# Fitting a minibinder to a bacterial Fe/B12 periplasmic-binding domain

How does a small protein cover a broad, oily surface that also carries acidic side chains? That is the problem at this site on a bacterial Fe/B12 periplasmic-binding domain-containing protein, where shape, burial and charge all have to be considered together. All structures and binding effects here are computed, and none is an experimental finding.

Target sequence: MNFPNRIICLTEETTEILYELGAEDLIVGISGYTVRPKRARKEKPRVSAFSSAKIDKIIELKPDLVLGFSDIQSDICSELIKNGINVLCFNQRSVEEILNSLIF

Starting minibinder: GKFALLIVVLILALIAMANPKDGDEVFKEIKDFIDKNKDEFKSEFKALKANNPKAAKIFEKLVKKADKKFGKRFFSDDDFFKFFQ

Co-folded model of the target and the binder:
Amino acid sequence: MNFPNRIICLTEETTEILYELGAEDLIVGISGYTVRPKRARKEKPRVSAFSSAKIDKIIELKPDLVLGFSDIQSDICSELIKNGINVLCFNQRSVEEILNSLIF
Amino acid sequence: GKFALLIVVLILALIAMANPKDGDEVFKEIKDFIDKNKDEFKSEFKALKANNPKAAKIFEKLVKKADKKFGKRFFSDDDFFKFFQ
Repeated sequence: MNFPNRIICLTEETTEILYELGAEDLIVGISGYTVRPKRARKEKPRVSAFSSAKIDKIIELKPDLVLGFSDIQSDICSELIKNGINVLCFNQRSVEEILNSLIF
Repeated sequence: GKFALLIVVLILALIAMANPKDGDEVFKEIKDFIDKNKDEFKSEFKALKANNPKAAKIFEKLVKKADKKFGKRFFSDDDFFKFFQ
């Protein structure tokens, strides 16, 4: 796995952080719920509407990483994994699982 | 994976900063992971700087931002800190 170049951010907070870092060029898609920063809604395709993601739209963007929350977005994460996309959905109890899945 | 350790740290740091309620616990786990694998991280970062200097700079900015947000350093000793200077 190479360093990520095409990230879909399914959370507003990860979108904001990447913009603050000057790394917004890594973002190829955002959640339809993302409001901040306002630039993101104008500059990036939205890959979810309300509470659902459009799986086909995500796949079409050819991301090398999708960031989401497993507690809220577990069905979306499961479908993306079935389609061979590198997905990292986190919750606090799964940091060890994240480490194991990326290393092993 | 190439750069597996760096990619893990990148992703977990983004997650930690995105979730401040539980971010301190995630930060501690990331720091312990880095400390346990110091030599491998040094090797991977040196290779990243050579192969993708823009990504290396983004990684440095992320680490500095996380250090500031949590009032702690990802890298707990001076040799590692010099590594990112």

The binder has 85 residues. Its first helix lies across the site, flanked by contacts from the second and third. Each step mutates the current lead, the best design so far, beginning with this one.

## Step 1: L48Q

Binder Leu48, in helix 2, packs against target Phe3. In the L48Q variant, predicted recognition of the target is poorer than in the current lead. No reliable pose emerges, perhaps because a polar amide covers an aromatic ring less well than leucine does.

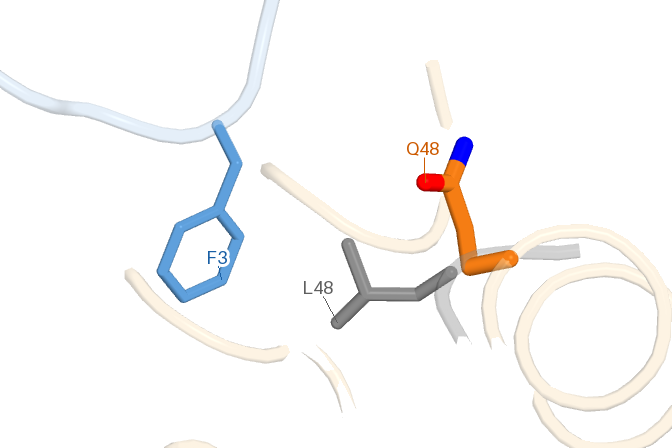
L48Q overlaid on the lead's pose near target Phe3, with the old side chain gray, the new one orange and target residues blue. Each close-up shows one of several predicted models, with close polar atoms joined by dashes; the description keeps to bonds found in a majority of the models.

## Step 2: L14K

Binder Leu14, in helix 1, rests on target Ile17 and Leu18. The predicted call on L14K is reduced binding. The binder has no dependable placement, and the likely cost is burying a charge among hydrocarbons.

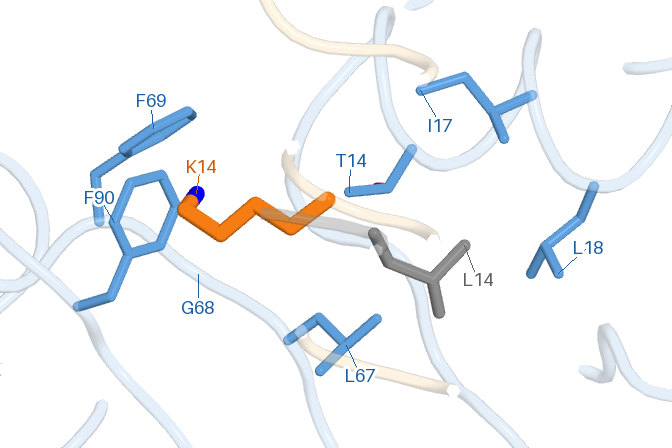
L14K overlaid on the lead's pose near target Ile17, Leu18 and Phe69.

## Step 3: L10Q/M17Q

In helix 1, binder Leu10 contacts target Phe3 and Pro4, while binder Met17 contacts target Ile17. For L10Q/M17Q, we expect weaker binding than the current lead's. The pose becomes uncertain. Both amides probably give up water without finding partners, though either could be responsible.

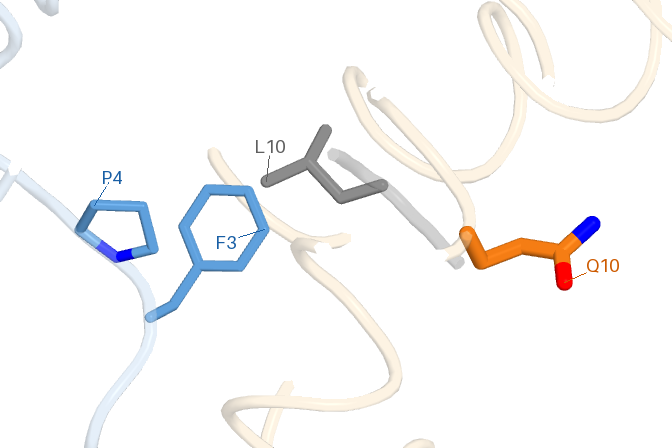
L10Q beside target Phe3 and Pro4.

## Step 4: L48I/L62W

Binder Leu48 sits against target Phe3, and binder Leu62, in helix 3, against target Leu21. L48I/L62W is predicted to be unfavorable, and the model cannot settle on a complex. Both replacements are hydrophobic, so shape is the suspect: isoleucine branches earlier and tryptophan is much larger.

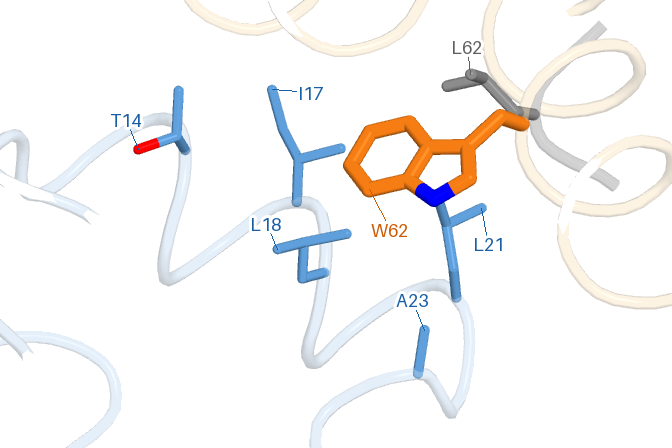
L62W overlaid on the lead's pose near target Ile17, Leu18 and Leu21.

## Step 5: V26W/K61I

Binder Val26, in helix 2, meets target Val95, and binder Lys61, in helix 3, grazes target Leu21. Once V26W/K61I is in the sequence, predicted affinity is lower. Without a trustworthy pose, crowding by tryptophan and the loss of a surface charge are both only possibilities.

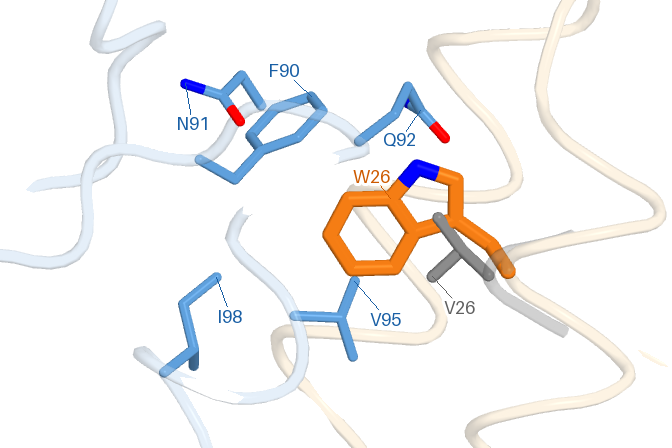
V26W overlaid on the lead's pose near target Gln92, Val95 and Ile98.

## Step 6: L5M/E29M

Binder Leu5 brushes target Ile103, and binder Glu29 leans on target Val95. In the L5M/E29M variant, modelled recognition falls below the current lead's. The docking is uncertain, and the original contacts do not explain the loss.

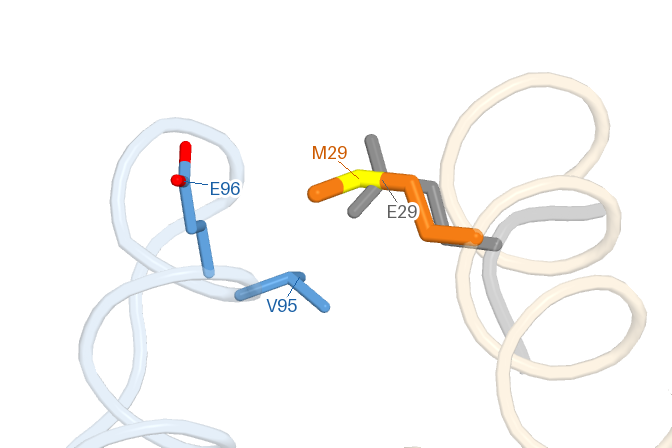
E29M overlaid on the lead's pose near target Val95 and Glu96.

## Step 7: D22E/K65R

Binder Asp22, in a loop, just reaches target Gln92. Binder Lys65, in helix 3, forms a salt bridge with target Glu20 and packs against it and Leu21. The predicted call on D22E/K65R is essentially no change, so the lead stays.

Binder Glu22 now rests on target Gln92, and Arg65 keeps the salt bridge without the packing. Preserving both charges may be why little changes.

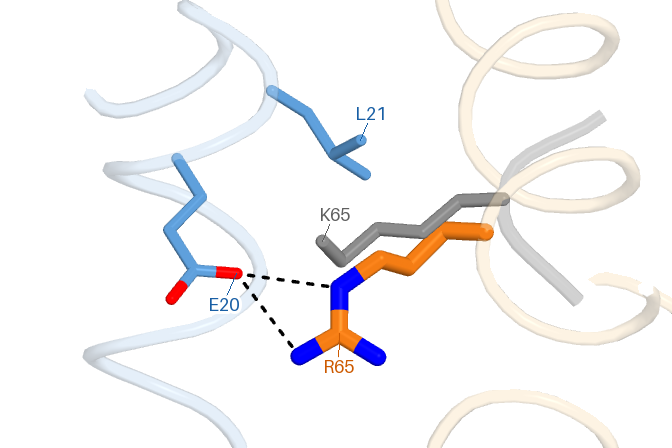
K65R beside target Glu20 and Leu21.

## Step 8: V8L/G23E

Binder Val8 fits against target Leu99 and Leu102, while binder Gly23 has no lasting contact. For V8L/G23E, we expect binding to be weaker than the current lead's. No convincing pose results. Leucine may be too long here, or replacing glycine may disturb the start of helix 2.

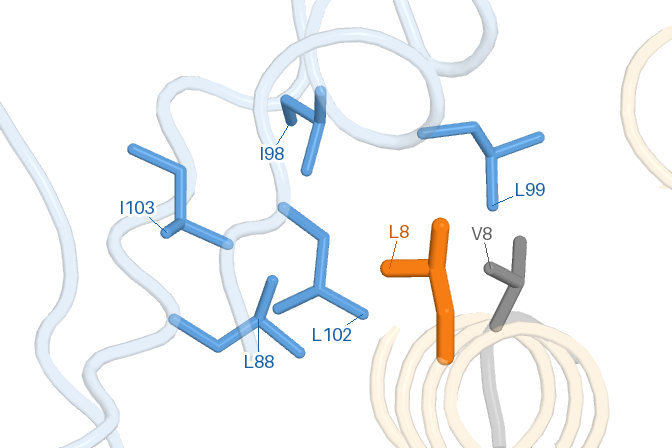
V8L beside target Ile98, Leu99 and Leu102.

## Step 9: K65E

This mutation reverses the charge of binder Lys65, the salt-bridge partner of target Glu20. K65E is computed to be unfavorable, with no well-defined complex. Repulsion between glutamates is the likely cause, consistent with arginine being tolerated in step 7.

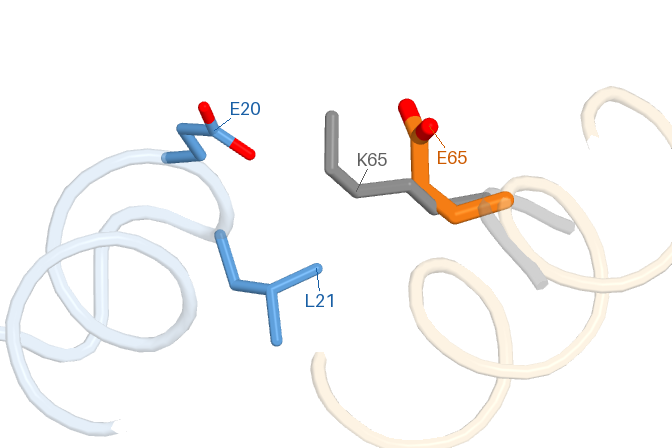
K65E beside target Glu20 and Leu21.

## Step 10: I15V

Binder Ile15, in helix 1, contacts target Leu88 and Phe90. With I15V in the sequence, predicted affinity is about the same, and the lead is kept. Valine holds on to target Phe90 alone, suggesting that this position's reach to Leu88 contributes little.

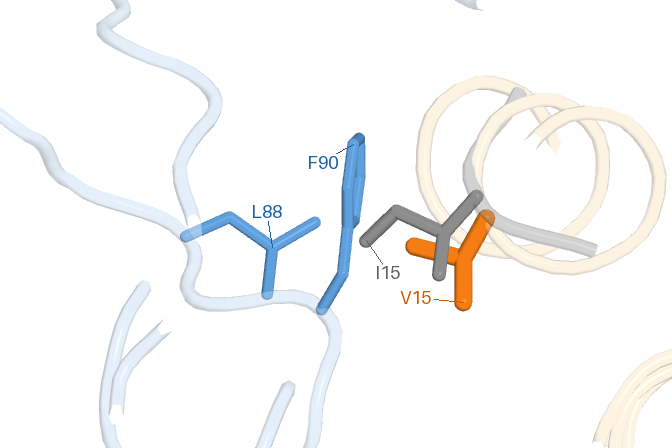
I15V beside target Leu88 and Phe90.

## Step 11: I15T/D22F

Binder Ile15 lies against target Leu88 and Phe90, and binder Asp22 skims target Gln92. In the I15T/D22F variant, predicted recognition is improved, and it becomes the current lead.

Binder Phe22 packs against target Gln92, Thr15 only grazes target Phe90, and binder Leu14 loses target Leu18. The new ring could add useful surface, or threonine could suit the nearby polar amide. This step cannot separate the two.

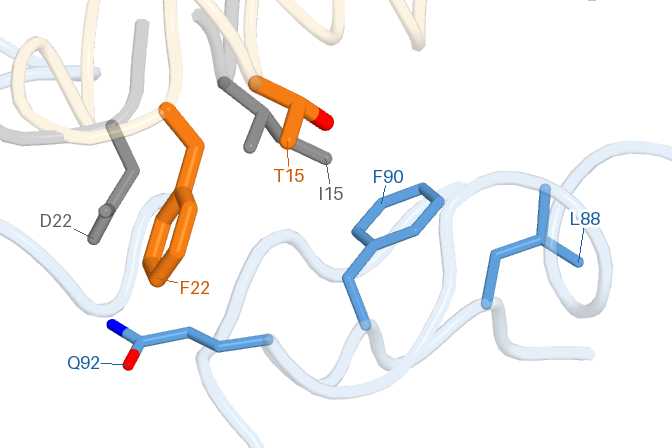
I15T/D22F beside target Leu88, Phe90 and Gln92.

## Step 12: L6M/F22S

Binder Leu6 lightly touches target Phe3, and binder Phe22 lies on target Gln92. The predicted call on L6M/F22S is reduced binding.

Neither new residue keeps a stable contact, and the binder shifts. Its Leu12, Leu14 and Thr15 gain target Phe90, Ile17 and Phe69 respectively, but its Phe59 leaves target Phe3. Looser coverage of that ring may matter, though neither mutation is tested alone.

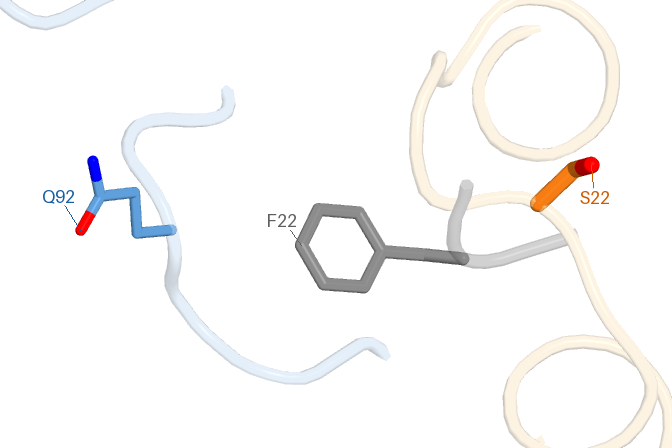
F22S beside target Gln92.

## Step 13: L10F

Binder Leu10 covers target Phe3 and Pro4. For L10F, we expect stronger binding than the current lead's, and the mutation is carried forward.

Binder Phe10 contacts target Phe3 and Ile7. Binder Leu14 regains target Ile17 and Leu18, and binder Ala18 reaches target Glu13, while binder Glu29 loses target Val95. The larger ring probably fills this hydrophobic patch better and reseats helix 1, which also fits the setback with glutamine in step 3.

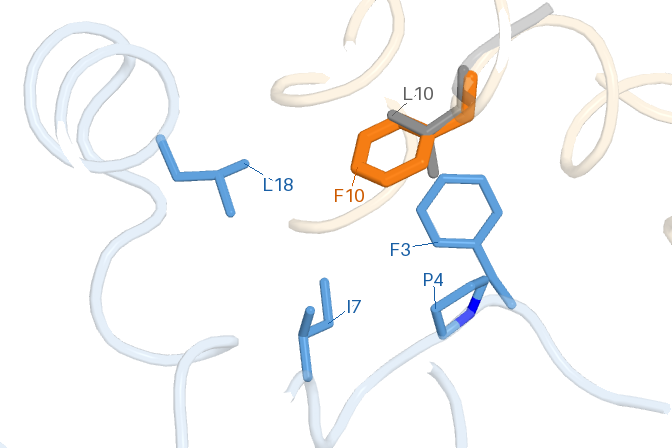
L10F beside target Phe3, Pro4, Ile7 and Leu18.

## Step 14: M17L/F22S

Binder Met17 contacts target Ile17, and binder Phe22 contacts target Gln92. M17L/F22S is predicted to be favorable and becomes the current lead.

Leucine keeps target Ile17, while serine makes no lasting contact. Binder Ile7 gains target Leu88 and Leu102, binder Ile11 gains target Leu67, and binder Ala18 leaves target Glu13. The less flexible leucine may seat the helix better, but the credit belongs to the pair. F22S also appears in step 12, with the opposite result, so its effect cannot be read from either step.

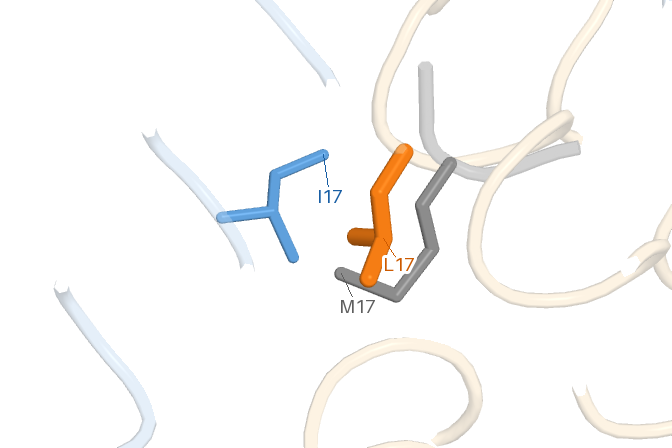
M17L beside target Ile17.

## Step 15: K2Y/L62W

Binder Lys2 grazes target Met1, and binder Leu62 packs against target Leu21. Once K2Y/L62W is in the sequence, predicted affinity is far lower, and no credible pose remains. Tryptophan has now accompanied two losses, suggesting too little room at position 62, although it is never tested alone.

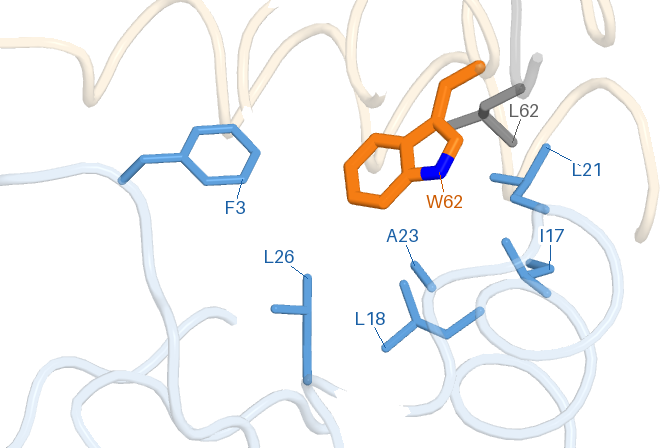
L62W near target Ile17, Leu21 and Leu26.

## Step 16: N19F

Binder Asn19, in the loop after helix 1, has no consistent target contact. In the N19F variant, modelled recognition is poorer than in the current lead.

The ring reaches target Phe69 and Phe90, and binder Val8, Ile11 and Thr15 pick up contacts. However, binder Ile7 loses target Leu88, Val8 loses target Leu102, and Ile11 loses target Leu67. The added packing seems to come at the expense of the helix's existing fit.

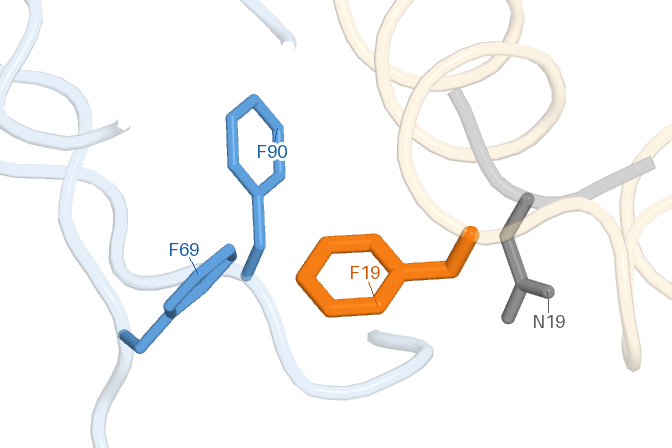
N19F beside target Phe69 and Phe90.

## Step 17: T15L

In the current lead, binder Thr15 packs against target Gln92 and hydrogen-bonds to it. The predicted call on T15L is reduced binding.

Leucine only brushes target Gln92 and Ile98. Binder Ile7 also loses target Leu88, and binder Val26 loses target Val95. The missing hydrogen bond probably matters in this pose. So may shape, since isoleucine, valine and threonine all branch next to the backbone and leucine does not.

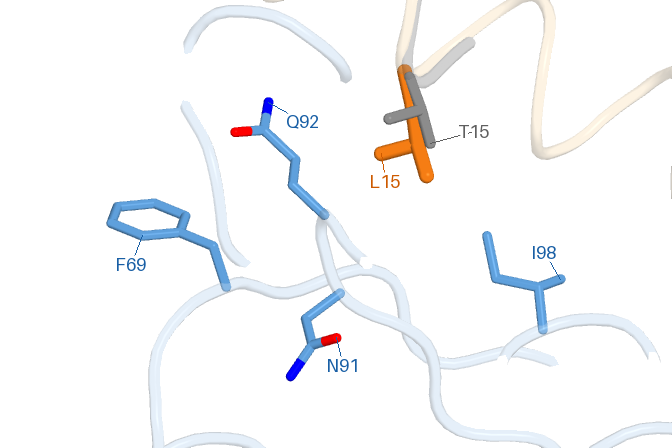
T15L beside target Phe69, Gln92 and Ile98.

## Step 18: A4P/I7A

Binder Ala4 touches target Leu102, and binder Ile7 spans target Met1, Phe3, Pro4, Leu88 and Leu102. For A4P/I7A, we expect weaker binding than the current lead's.

Proline contacts target Asn2, and alanine retains only target Pro4. Binder Phe3 gains target Asn86 and Leu102, but binder Phe10 loses target Ile7, and binder Ile11 loses target Leu67 and Phe90. Truncating isoleucine plausibly leaves a cavity, though proline may also alter the helix's start.

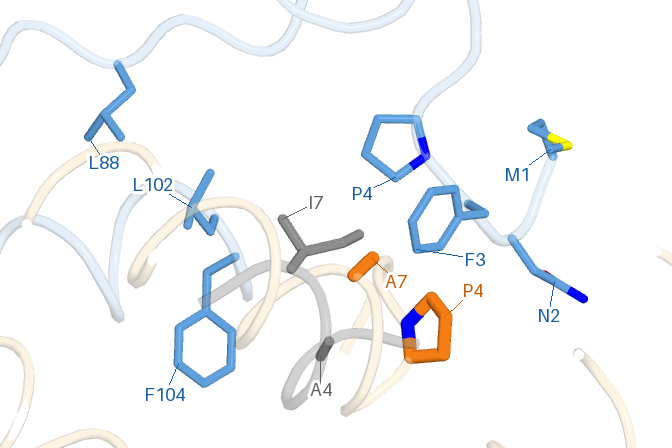
A4P/I7A beside target Asn2, Phe3, Pro4, Leu88 and Leu102.

## The resulting design

The best design is the lead from step 14, carrying L10F/I15T/M17L/D22S. It has a confidently modelled interface and is predicted to bind far better than the starting design.

Final sequence: GKFALLIVVFILALTALANPKSGDEVFKEIKDFIDKNKDEFKSEFKALKANNPKAAKIFEKLVKKADKKFGKRFFSDDDFFKFFQ

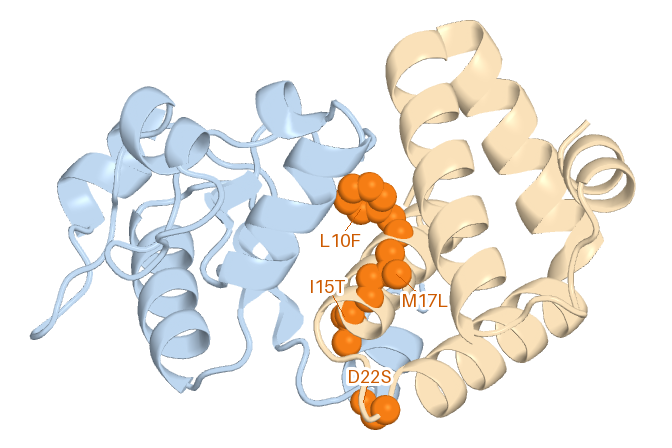
The final complex, with the target pale blue, the binder pale orange and side chains that differ from the start as orange spheres.

## What this target wants

The predictions favor a closely fitted hydrophobic face on helix 1. Binder Ile7, Val8, Ile11 and Leu12 cover the target surface that includes Leu65, Leu67, Leu88, Ile98, Leu99 and Leu102. An aromatic ring at binder position 10 suits target Phe3 and Ile7, and leucines at 14 and 17 suit the patch around target Ile17. Binder Leu48 and Phe59 help enclose target Phe3, while binder Val26 and Leu62 meet target Val95 and Leu21.

At the edges, the models favor matched polar groups: threonine at binder position 15 for target Gln92, and a positive charge at 65 for target Glu20. Binder position 22 needs no direct contact.

They disfavor charged or polar residues in the hydrophobic contacts, an acid opposite target Glu20, leucine at binder position 15 and phenylalanine at 19. Paired mutations also suggest caution about tryptophan at 26 or 62 and about shortening binder Ile7. Added bulk appears to pay only where it leaves the first helix well seated.